# Binding a GRAM domain with a nanobody: worked rounds

The target is a GRAM domain-containing protein from Oceanobacillus. The surface covered by the binder is mostly greasy. Its strands offer target residues K10, A11, N12, W14, E18, L62, I65 and I67, and its loops add Y17, L63, F64, P68 and N69. Charged and polar groups sit at the rim and between the oily patches.

Target sequence: MSEHIIKKGKANLWKGYEAAGGTLFLSETELTHRPHAVNIQSGVISIGLDEIEQVEATANKLLFIPIPNGLTVTLRNGERYQFVVFGRRKWIDEIEYTIKNFV

The binder is a nanobody, a single antibody domain that reaches its target mainly through three loops, CDR1 to CDR3. Residues are numbered sequentially along each chain.

Starting binder sequence: EVQLQASGGGFVQPGGSLRLSCAASGATSGLNVIGWFRQAPGKEREFVSAITMDSRERHYYADSVKGRFTISRDNSKNTVYLQMNSLRAEDTATYYCAWYSIDPDGFVDLYWGQGTQVTVSS

Predicted structure:
């Protein structure tokens, strides 16, 4: 049985000075980033919605250069995942709604 | 598609100087930043210096290299230079140039060049 995808869209995931381009997927149970096929070390990142403490719009920076459309997911264990997405208000709303209804 | 050619590495005694070059080919739109990173064996890649390629030309340096390294550019050749003076043993590393192409929506394309070795030893 395949899991229903609620939302998907283009997303960079930042790790230090590296940005992994890919697609961000929201399901009833997970938030998943799948990098584009030209991957080296990036790999698929899956975050259980039950692990999420907060989702917020953030001002991201590369070498003091402001990067717009930042979206940060903070886990209950303190880990942080910094994304760049289009339509971050919609992403935040949908993630928060899904957490409330399935967590 | 961006291709990067890094050159200028070599062997030098402490206190010496080297100049690295990073020649870029290809076209991108948006804000472009070219930077230098370095990686010593067994260590993580670390930031060294960066320069913006727009008319404002901003320069950035890691604290460990400020005052010793100078980044510059020649836009007519789409080339960035790193002048490294007063070299120390801890500057020994493979040096990589990187090109960040940043669009107005914040999405970044990142390209890496092949490394060039810098060895500082007596």
């Amino acid at each position: 049985m395949s899991e229903h995808i609620i939302k998907k869209g283009k997303a960079n995931l930042w790790k230090g000075y590296e940005a992994a381009g890919g697609t961000l997927f929201l399901s009833e149970t997970e938030l998943t980033h799948r990098p584009h096929a030209v991957n080296i070390q990036s790999g698929v990142i899956s975050i259980g919605l039950d692990e999420i403490e907060q989702v917020e719009a953030t001002a991201n920076k590369l070498l003091f250069i402001p990067i717009p459309n930042g979206l940060t997911v903070t886990l209950r264990n303190g880990e942080r995942y910094q994304f760049v997405v289009f339509g971050r208000r919609k992403w935040i709303d949908e993630i928060e709604y899904t957490i409330k209804n399935f967590v | 598609e961006v291709q990067l050619q890094a050159s200028g590495g070599g062997f030098v005694q402490p206190g010496g100087s080297l100049r690295l070059s990073c020649a870029a080919s290809g076209a991108t739109s948006g804000l472009n930043v070219i930077g230098w990173f370095r990686q010593a064996p067994g260590k993580e890649r670390e930031f060294v210096s960066a320069i913006t390629m727009d008319s404002r030309e901003r320069h950035y340096y890691a604290d460990s290299v400020k005052g010793r390294f100078t980044i510059s550019r020649d836009n007519s050749k789409n080339t960035v230079y790193l002048q490294m003076n007063s070299l120390r043993a801890e500057d020994t590393a493979t040096y990589y140039c990187a090109w960040y192409s940043i669009d107005p929506d914040g999405f970044v394309d990142l390209y890496w060049g092949q490394g060039t070795q810098v060895t500082v030893s007596s």

In the starting model, the binder's CDR3 does most of the work. Y100 hydrogen-bonds to the backbone of target Y17 and packs on target L62. F107 lies against target K10, A11 and V84 to F86. V108 packs on target W14, and its backbone bonds to target N12. All structures and binding verdicts here come from computation, not from experiment.

Each round alters the working design, meaning the best one so far.

## Round 1

Evaluate G106→F/V108→T, two neighbors in CDR3: better binder, worse binder, or equivalent?

Result: Predicted to be a much worse binder, so the working design stands. G106 lies close to target N12, I67, P68 and V84 with only slight contact, while V108 packs on target W14. The variant has no reliably modelled pose, so its new contacts can't be read. A likely factor is bulk, since phenylalanine puts a large ring where glycine has no side chain, but the two changes aren't separated.

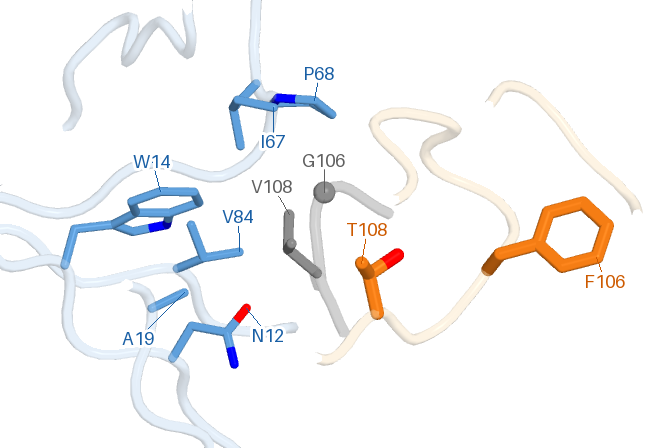
Close-up of G106→F and V108→T laid onto the earlier design's pose, with old side chains gray, new ones orange and target residues N12, W14, A19, I67, P68 and V84 blue. The close-ups each come from a single predicted structure, whose polar contacts are dashed; the discussion ignores those that don't recur across predictions.

## Round 2

What is the binding outcome of Y100→V/D105→S, both in CDR3?

Result: A predicted reduction, and the working design is unchanged. Y100 bonds to the backbone of target Y17 and packs on target L62; V100 keeps only the packing. Position 105 holds target N69 through its own backbone, and S105 still does. The lost tyrosine bond probably matters, because valine has no polar group to replace it.

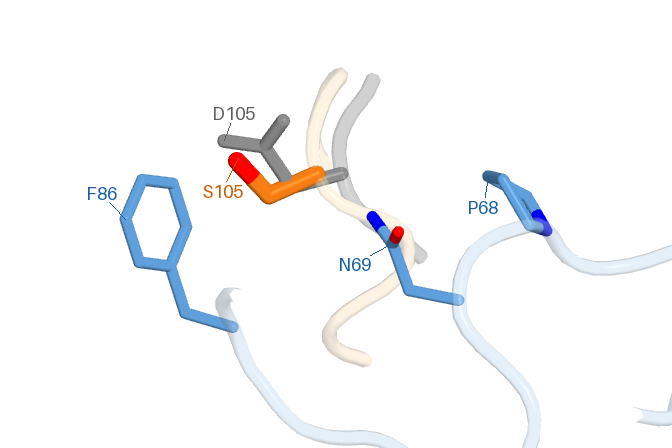
Close-up of D105→S, with target residues P68, N69 and F86.

## Round 3

Rank V33→M/T52→Y/D105→V/L110→W against the working design: which binds the target more strongly?

Result: The working design is predicted to bind more strongly, and it is kept. Yet the variant's contacts grow. M33 in CDR1 packs on target L63 and I65, Y52 in CDR2 on I65, V105 on F86, and W110 on both E18 and A19. The backbone bond from position 105 to target N69 survives too. Nothing in these contacts explains the loss, a reminder that more contact need not mean better predicted binding.

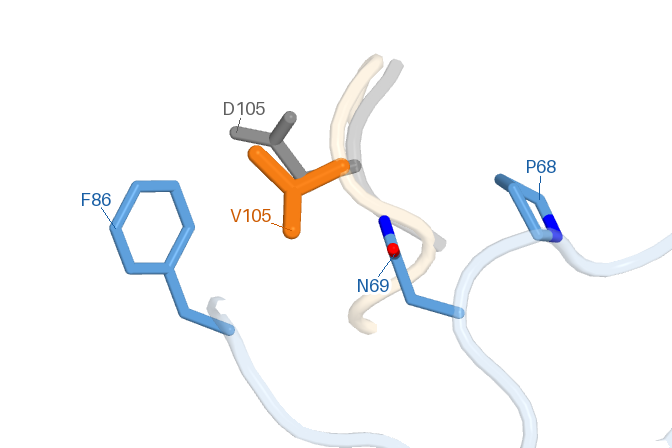
Close-up of D105→V, with target residues P68, N69 and F86.

## Round 4

Evaluate I34→M/F107→Y, one in CDR1 and one in CDR3: better binder, worse binder, or equivalent?

Result: Predicted to be a better binder; this becomes the working design. Position 34 touches nothing on the target before or after. F107 only packs, whereas Y107 still covers target K10 and A11, reaches N12 and G21, and hydrogen-bonds to H36 and to the backbone of G22. Tyrosine's hydroxyl plausibly helps by adding polar bonds to an aromatic ring. Binder R45 also gains a salt bridge with target E18.

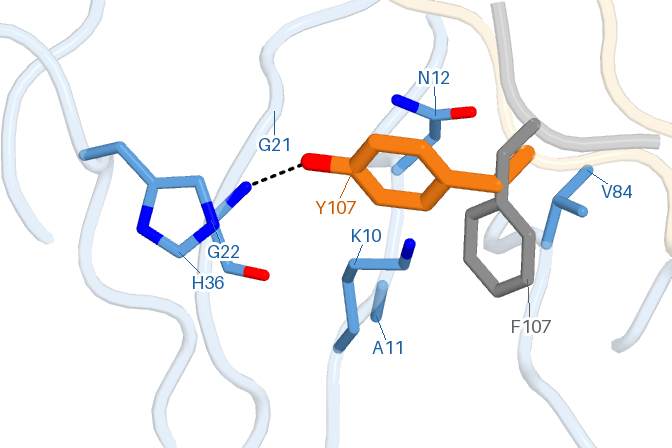
Close-up of F107→Y, with target residues K10, A11, N12, G21, G22, H36 and V84.

## Round 5

What is the binding outcome of Y100→W/Y107→M, both in CDR3?

Result: A reduction, by prediction, so neither substitution is carried forward. W100 keeps the bond to the backbone of target Y17 and the packing on L62, but loses contact with W14. M107 gives up the bonds to target H36 and G22 and turns to V84, V85 and F86. Methionine can pack but can't replace tyrosine's hydroxyl, which may account for part of the drop.

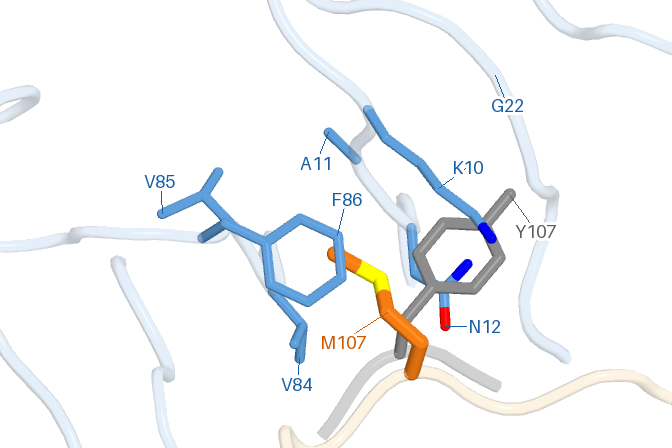
Close-up of Y107→M, with target residues K10, A11, N12, G22, V84, V85 and F86.

## Round 6

Rank V33→Y/Y107→G against the working design: which binds the target more strongly?

Result: The working design, by a wide predicted margin, and it remains in place. V33 in CDR1 makes only light contact with target L63 and I65, while Y107 supplies packing and hydrogen bonds. The model finds no dependable placement for the variant. Glycine has no side chain to do Y107's work, a probable contributor, though V33→Y could also play a part.

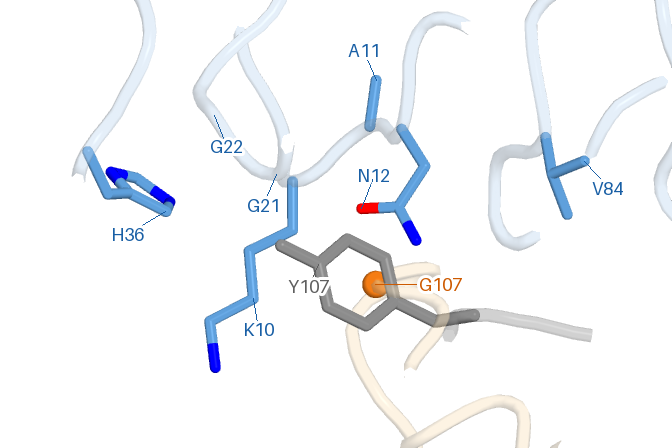
Close-up of Y107→G, with target residues K10, A11, N12, G21, G22, H36 and V84.

## Round 7

Evaluate L31→Q/V108→L, in CDR1 and CDR3: better binder, worse binder, or equivalent?

Result: A much worse binder, according to the prediction, and the working design stays. L31 packs on target I65. V108 packs on target W14 and A19 while its backbone bonds to N12. With the variant's pose unresolved, neither change can be blamed alone. Leucine is larger than valine, and the space beside W14 and A19 may not admit the extra bulk.

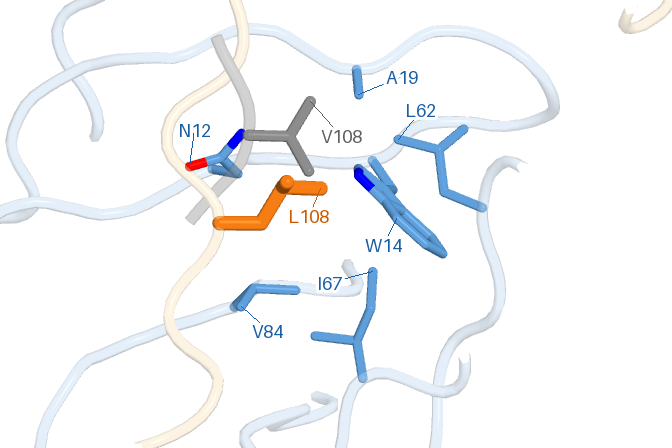
Close-up of V108→L, with target residues N12, W14, A19, L62, I67 and V84.

## Round 8

What is the binding outcome of E57→G/D109→E, in CDR2 and CDR3?

Result: A predicted improvement, adopted as the new working design. Position 57 has no steady target contact either way. D109 has none at first, but E109 hydrogen-bonds to target H36, perhaps because glutamate's side chain is longer. Elsewhere contacts shift: V33 now packs on target L62 and T52 on I65, while L31 leaves I65 and Y60 leaves F64. The gain can't be pinned on one substitution.

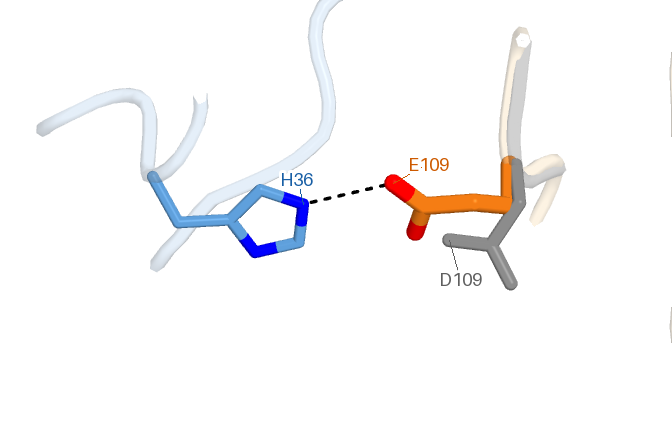
Close-up of D109→E, with target residue H36.

## Round 9

Rank L31→I/I102→Y/V108→A/L110→F against the working design: which binds the target more strongly?

Result: The working design is predicted to be far stronger and is retained. L31 has no steady contact at this stage, but the three CDR3 positions do: I102 packs on target I65 and I67, V108 on W14 and A19, and L110 on E18. The variant yields no trustworthy pose. Alanine is smaller than valine and would probably fill less of the space by W14, but four changes at once hide the cause.

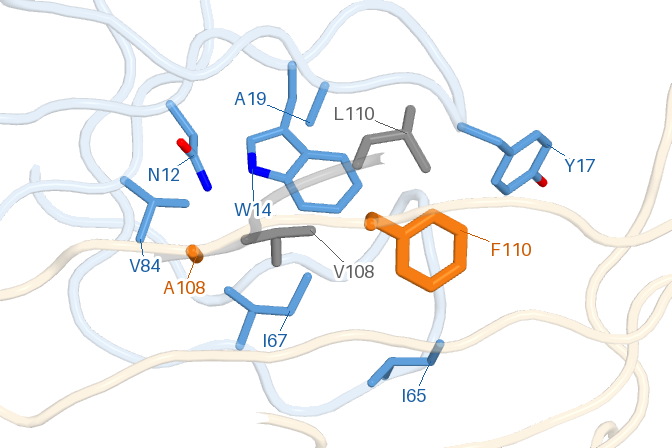
Close-up of V108→A and L110→F, with target residues N12, W14, Y17, A19, I65, I67 and V84.

## Round 10

Evaluate V33→I/R58→S/G106→S/Y107→F, spread over all three CDRs: better binder, worse binder, or equivalent?

Result: Much worse, as predicted, and the working design holds. S106 gains packing on target P68 and a bond to N69, and I33 moves from L62 to I65. Against that, S58 drops R58's packing on target F64, and F107 loses the bond to the backbone of G22. The missing hydroxyl at 107 is a plausible part of the loss, and the new serine contacts don't make up for it.

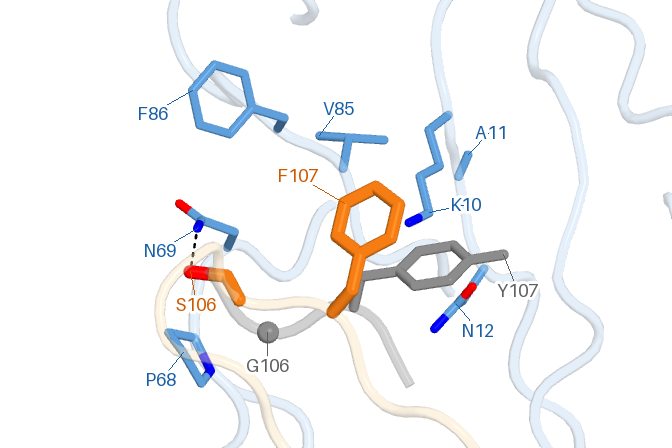
Close-up of Y107→F and G106→S, with target residues K10, A11, N12, P68, N69, V85 and F86.

## Round 11

What is the binding outcome of Y100→T/P104→Q, both in CDR3?

Result: A large predicted reduction, leaving the working design as it was. Y100 packs on target W14 and L62 and bonds to the backbone of Y17; T100 keeps only L62. P104 has just a slight contact with target P68, which Q104 loses. The salt bridge between binder R45 and target E18 disappears as well. Threonine is probably too small to stand in for the aromatic ring.

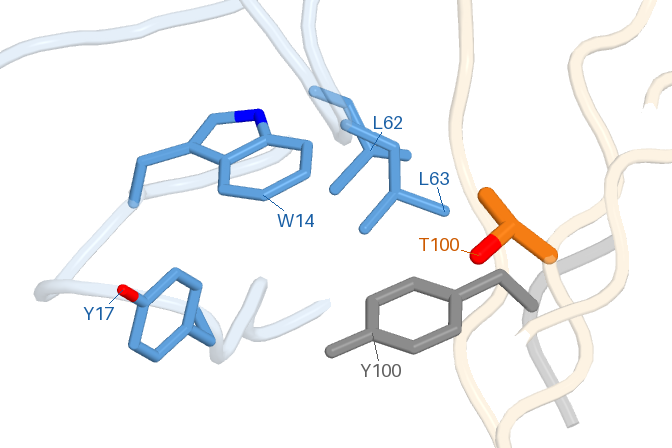
Close-up of Y100→T, with target residues W14, Y17, L62 and L63.

## Round 12

Rank A50→W/Y107→S against the working design: which binds the target more strongly?

Result: The working design, with a large predicted lead, so it continues. A50 in CDR2 packs on target L63, and Y107 packs on K10, A11, N12 and G21 while bonding to the backbone of G22. No convincing pose emerges for the variant. Serine has a hydroxyl but no ring, so it likely loses most of that packing; the effect of tryptophan at 50 remains unknown.

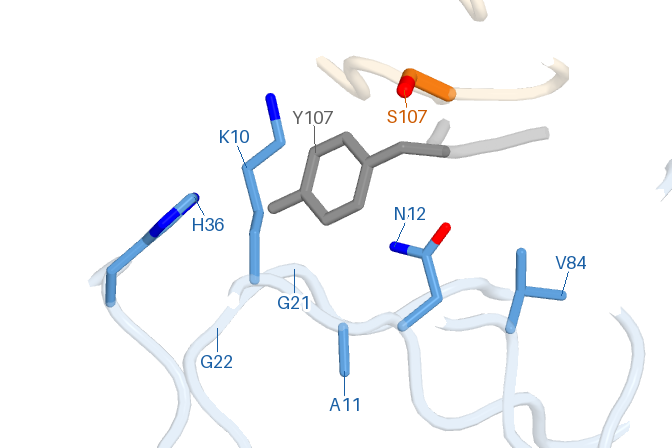
Close-up of Y107→S laid onto the earlier design's pose, with target residues K10, A11, N12, G21, G22, H36 and V84.

## Round 13

Evaluate M34→I/G57→E/P104→E/Y107→F: better binder, worse binder, or equivalent?

Result: Predicted to be a far worse binder, and the working design persists. Positions 34 and 57 touch nothing on the target before or after, and 104 stays at a slight contact with P68. The clearest direct change is at 107, where phenylalanine swaps the G22 bond and the N12 and G21 contacts for target V84, V85 and F86. Losing the hydroxyl again seems costly, although the other changes may contribute.

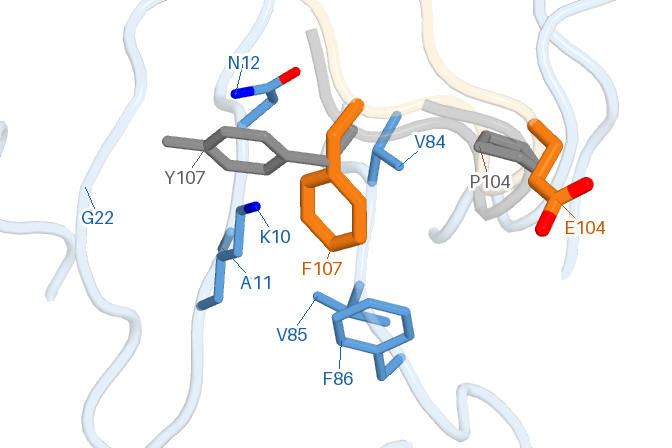
Close-up of Y107→F and P104→E, with target residues K10, A11, N12, G22, V84, V85 and F86.

## Round 14

What is the binding outcome of V33→L/R58→K/Y100→H/E109→R?

Result: A severe predicted reduction; the working design is not replaced. The starting contacts are V33 on target L62, R58 on F64, Y100 on W14, L62 and the Y17 backbone, and E109 bonded to H36. The variant's pose is too uncertain to show what survives. Changing E109 to arginine reverses the charge facing H36, one possible cause among four.

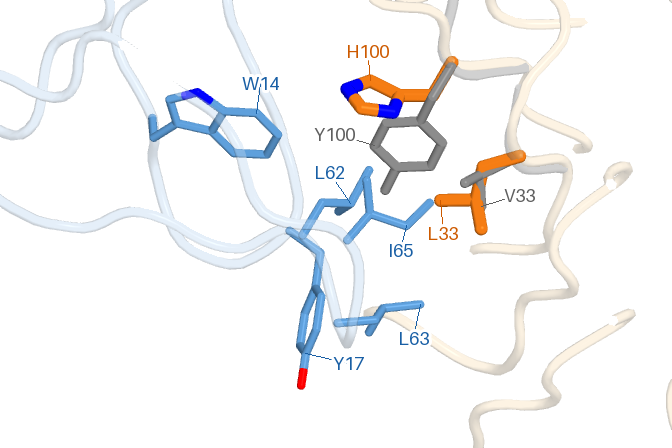
Close-up of Y100→H and V33→L laid onto the earlier design's pose, with target residues W14, Y17, L62, L63 and I65.

## Round 15

Rank L31→N/A50→M/D103→K/L110→M against the working design: which binds the target more strongly?

Result: The variant is predicted to be stronger and becomes the working design. M50 extends A50's packing on target L63 to Y17 and L62, and M110 adds A19 to E18. There are losses too: D103's salt bridge with target K10 goes, as does E109's bond to H36. N31 only grazes I65. The larger greasy side chain at 50 may outweigh those losses, but no single change can be credited.

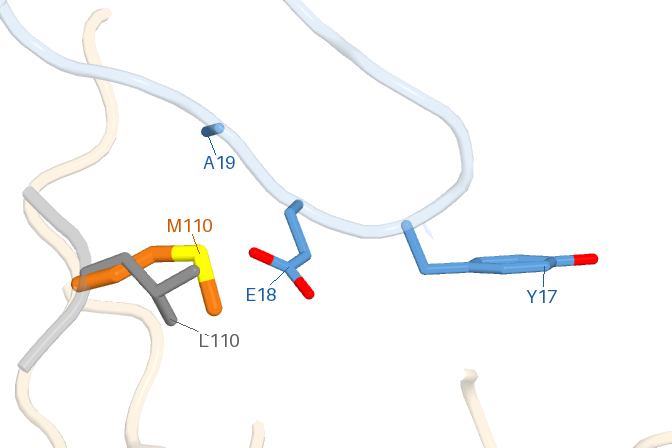
Close-up of L110→M, with target residues Y17, E18 and A19.

## Round 16

Evaluate H59→M/V108→Q, in CDR2 and CDR3: better binder, worse binder, or equivalent?

Result: A much worse binder, the prediction says, and the working design is unchanged. H59 has only a light contact with target L63, whereas V108 packs on W14 and A19 and bonds to N12 through its backbone. No firm pose is available for the variant. Glutamine's polar side chain is probably a poor match for the greasy space that valine fills.

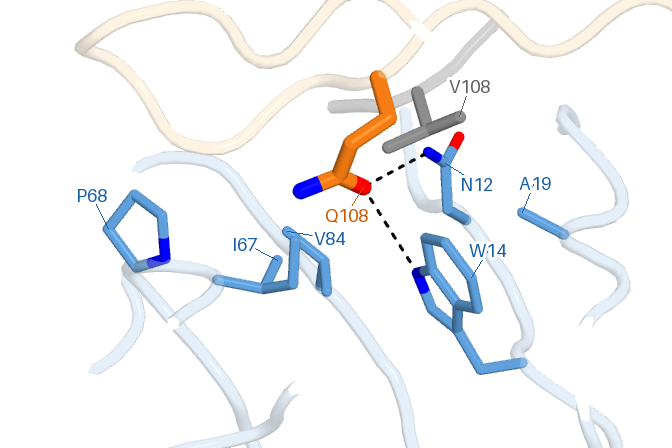
Close-up of V108→Q, with target residues N12, W14, A19, I67, P68 and V84.

## The final design

The best design is the one from Round 15, predicted to bind far more strongly than the start. It carries L31→N, I34→M, A50→M, E57→G, D103→K, F107→Y, D109→E and L110→M.

Final binder sequence: EVQLQASGGGFVQPGGSLRLSCAASGATSGNNVMGWFRQAPGKEREFVSMITMDSRGRHYYADSVKGRFTISRDNSKNTVYLQMNSLRAEDTATYYCAWYSIKPDGYVEMYWGQGTQVTVSS

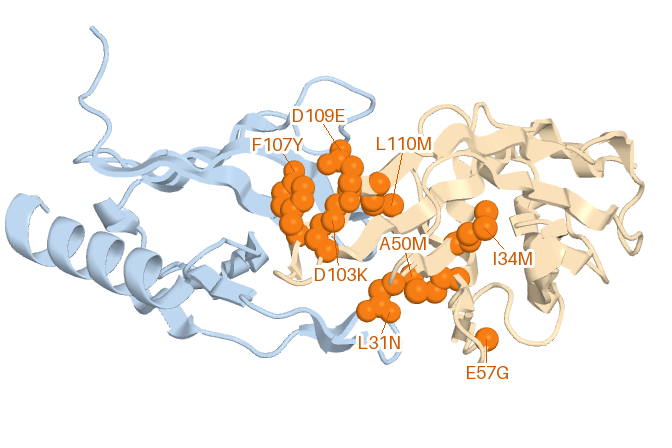
The whole final complex, with the target pale blue, the binder pale orange and the side chains that differ from the start as orange spheres.

## What this target wants from a binder

The predictions favor a CDR3 that combines aromatic packing with a few well-placed polar bonds. At 107 they favor tyrosine, which covers target K10, A11, N12 and G21 and bonds to the backbone of G22. Phenylalanine, methionine, serine and glycine all appear in weaker variants. At 100 they also favor tyrosine, for target W14, L62 and the Y17 backbone; valine, tryptophan, threonine and histidine all come with losses.

At 108 the favored residue is valine, compact and greasy beside target W14 and A19. Threonine, leucine, alanine and glutamine each accompany a large predicted loss. Glycine at 106 looks best left alone, since both phenylalanine and serine appear in much weaker variants. These patterns are consistent, but every variant changes more than one position, so none is proof.

Around this core, methionine at 50 and 110 suits the greasy patch by target L62 and L63 and the edge at E18 and A19, though both arrived together with other changes. Position 105 holds target N69 through its backbone, so its side chain matters less for that bond. R45 suits acidic E18, and E44 suits basic K15.

The predictions advise against trading Y100 or Y107 for side chains that only pack, and against altering V108's size or polarity. They also caution against judging a variant by its number of contacts, since Round 3 gains several and still ranks lower.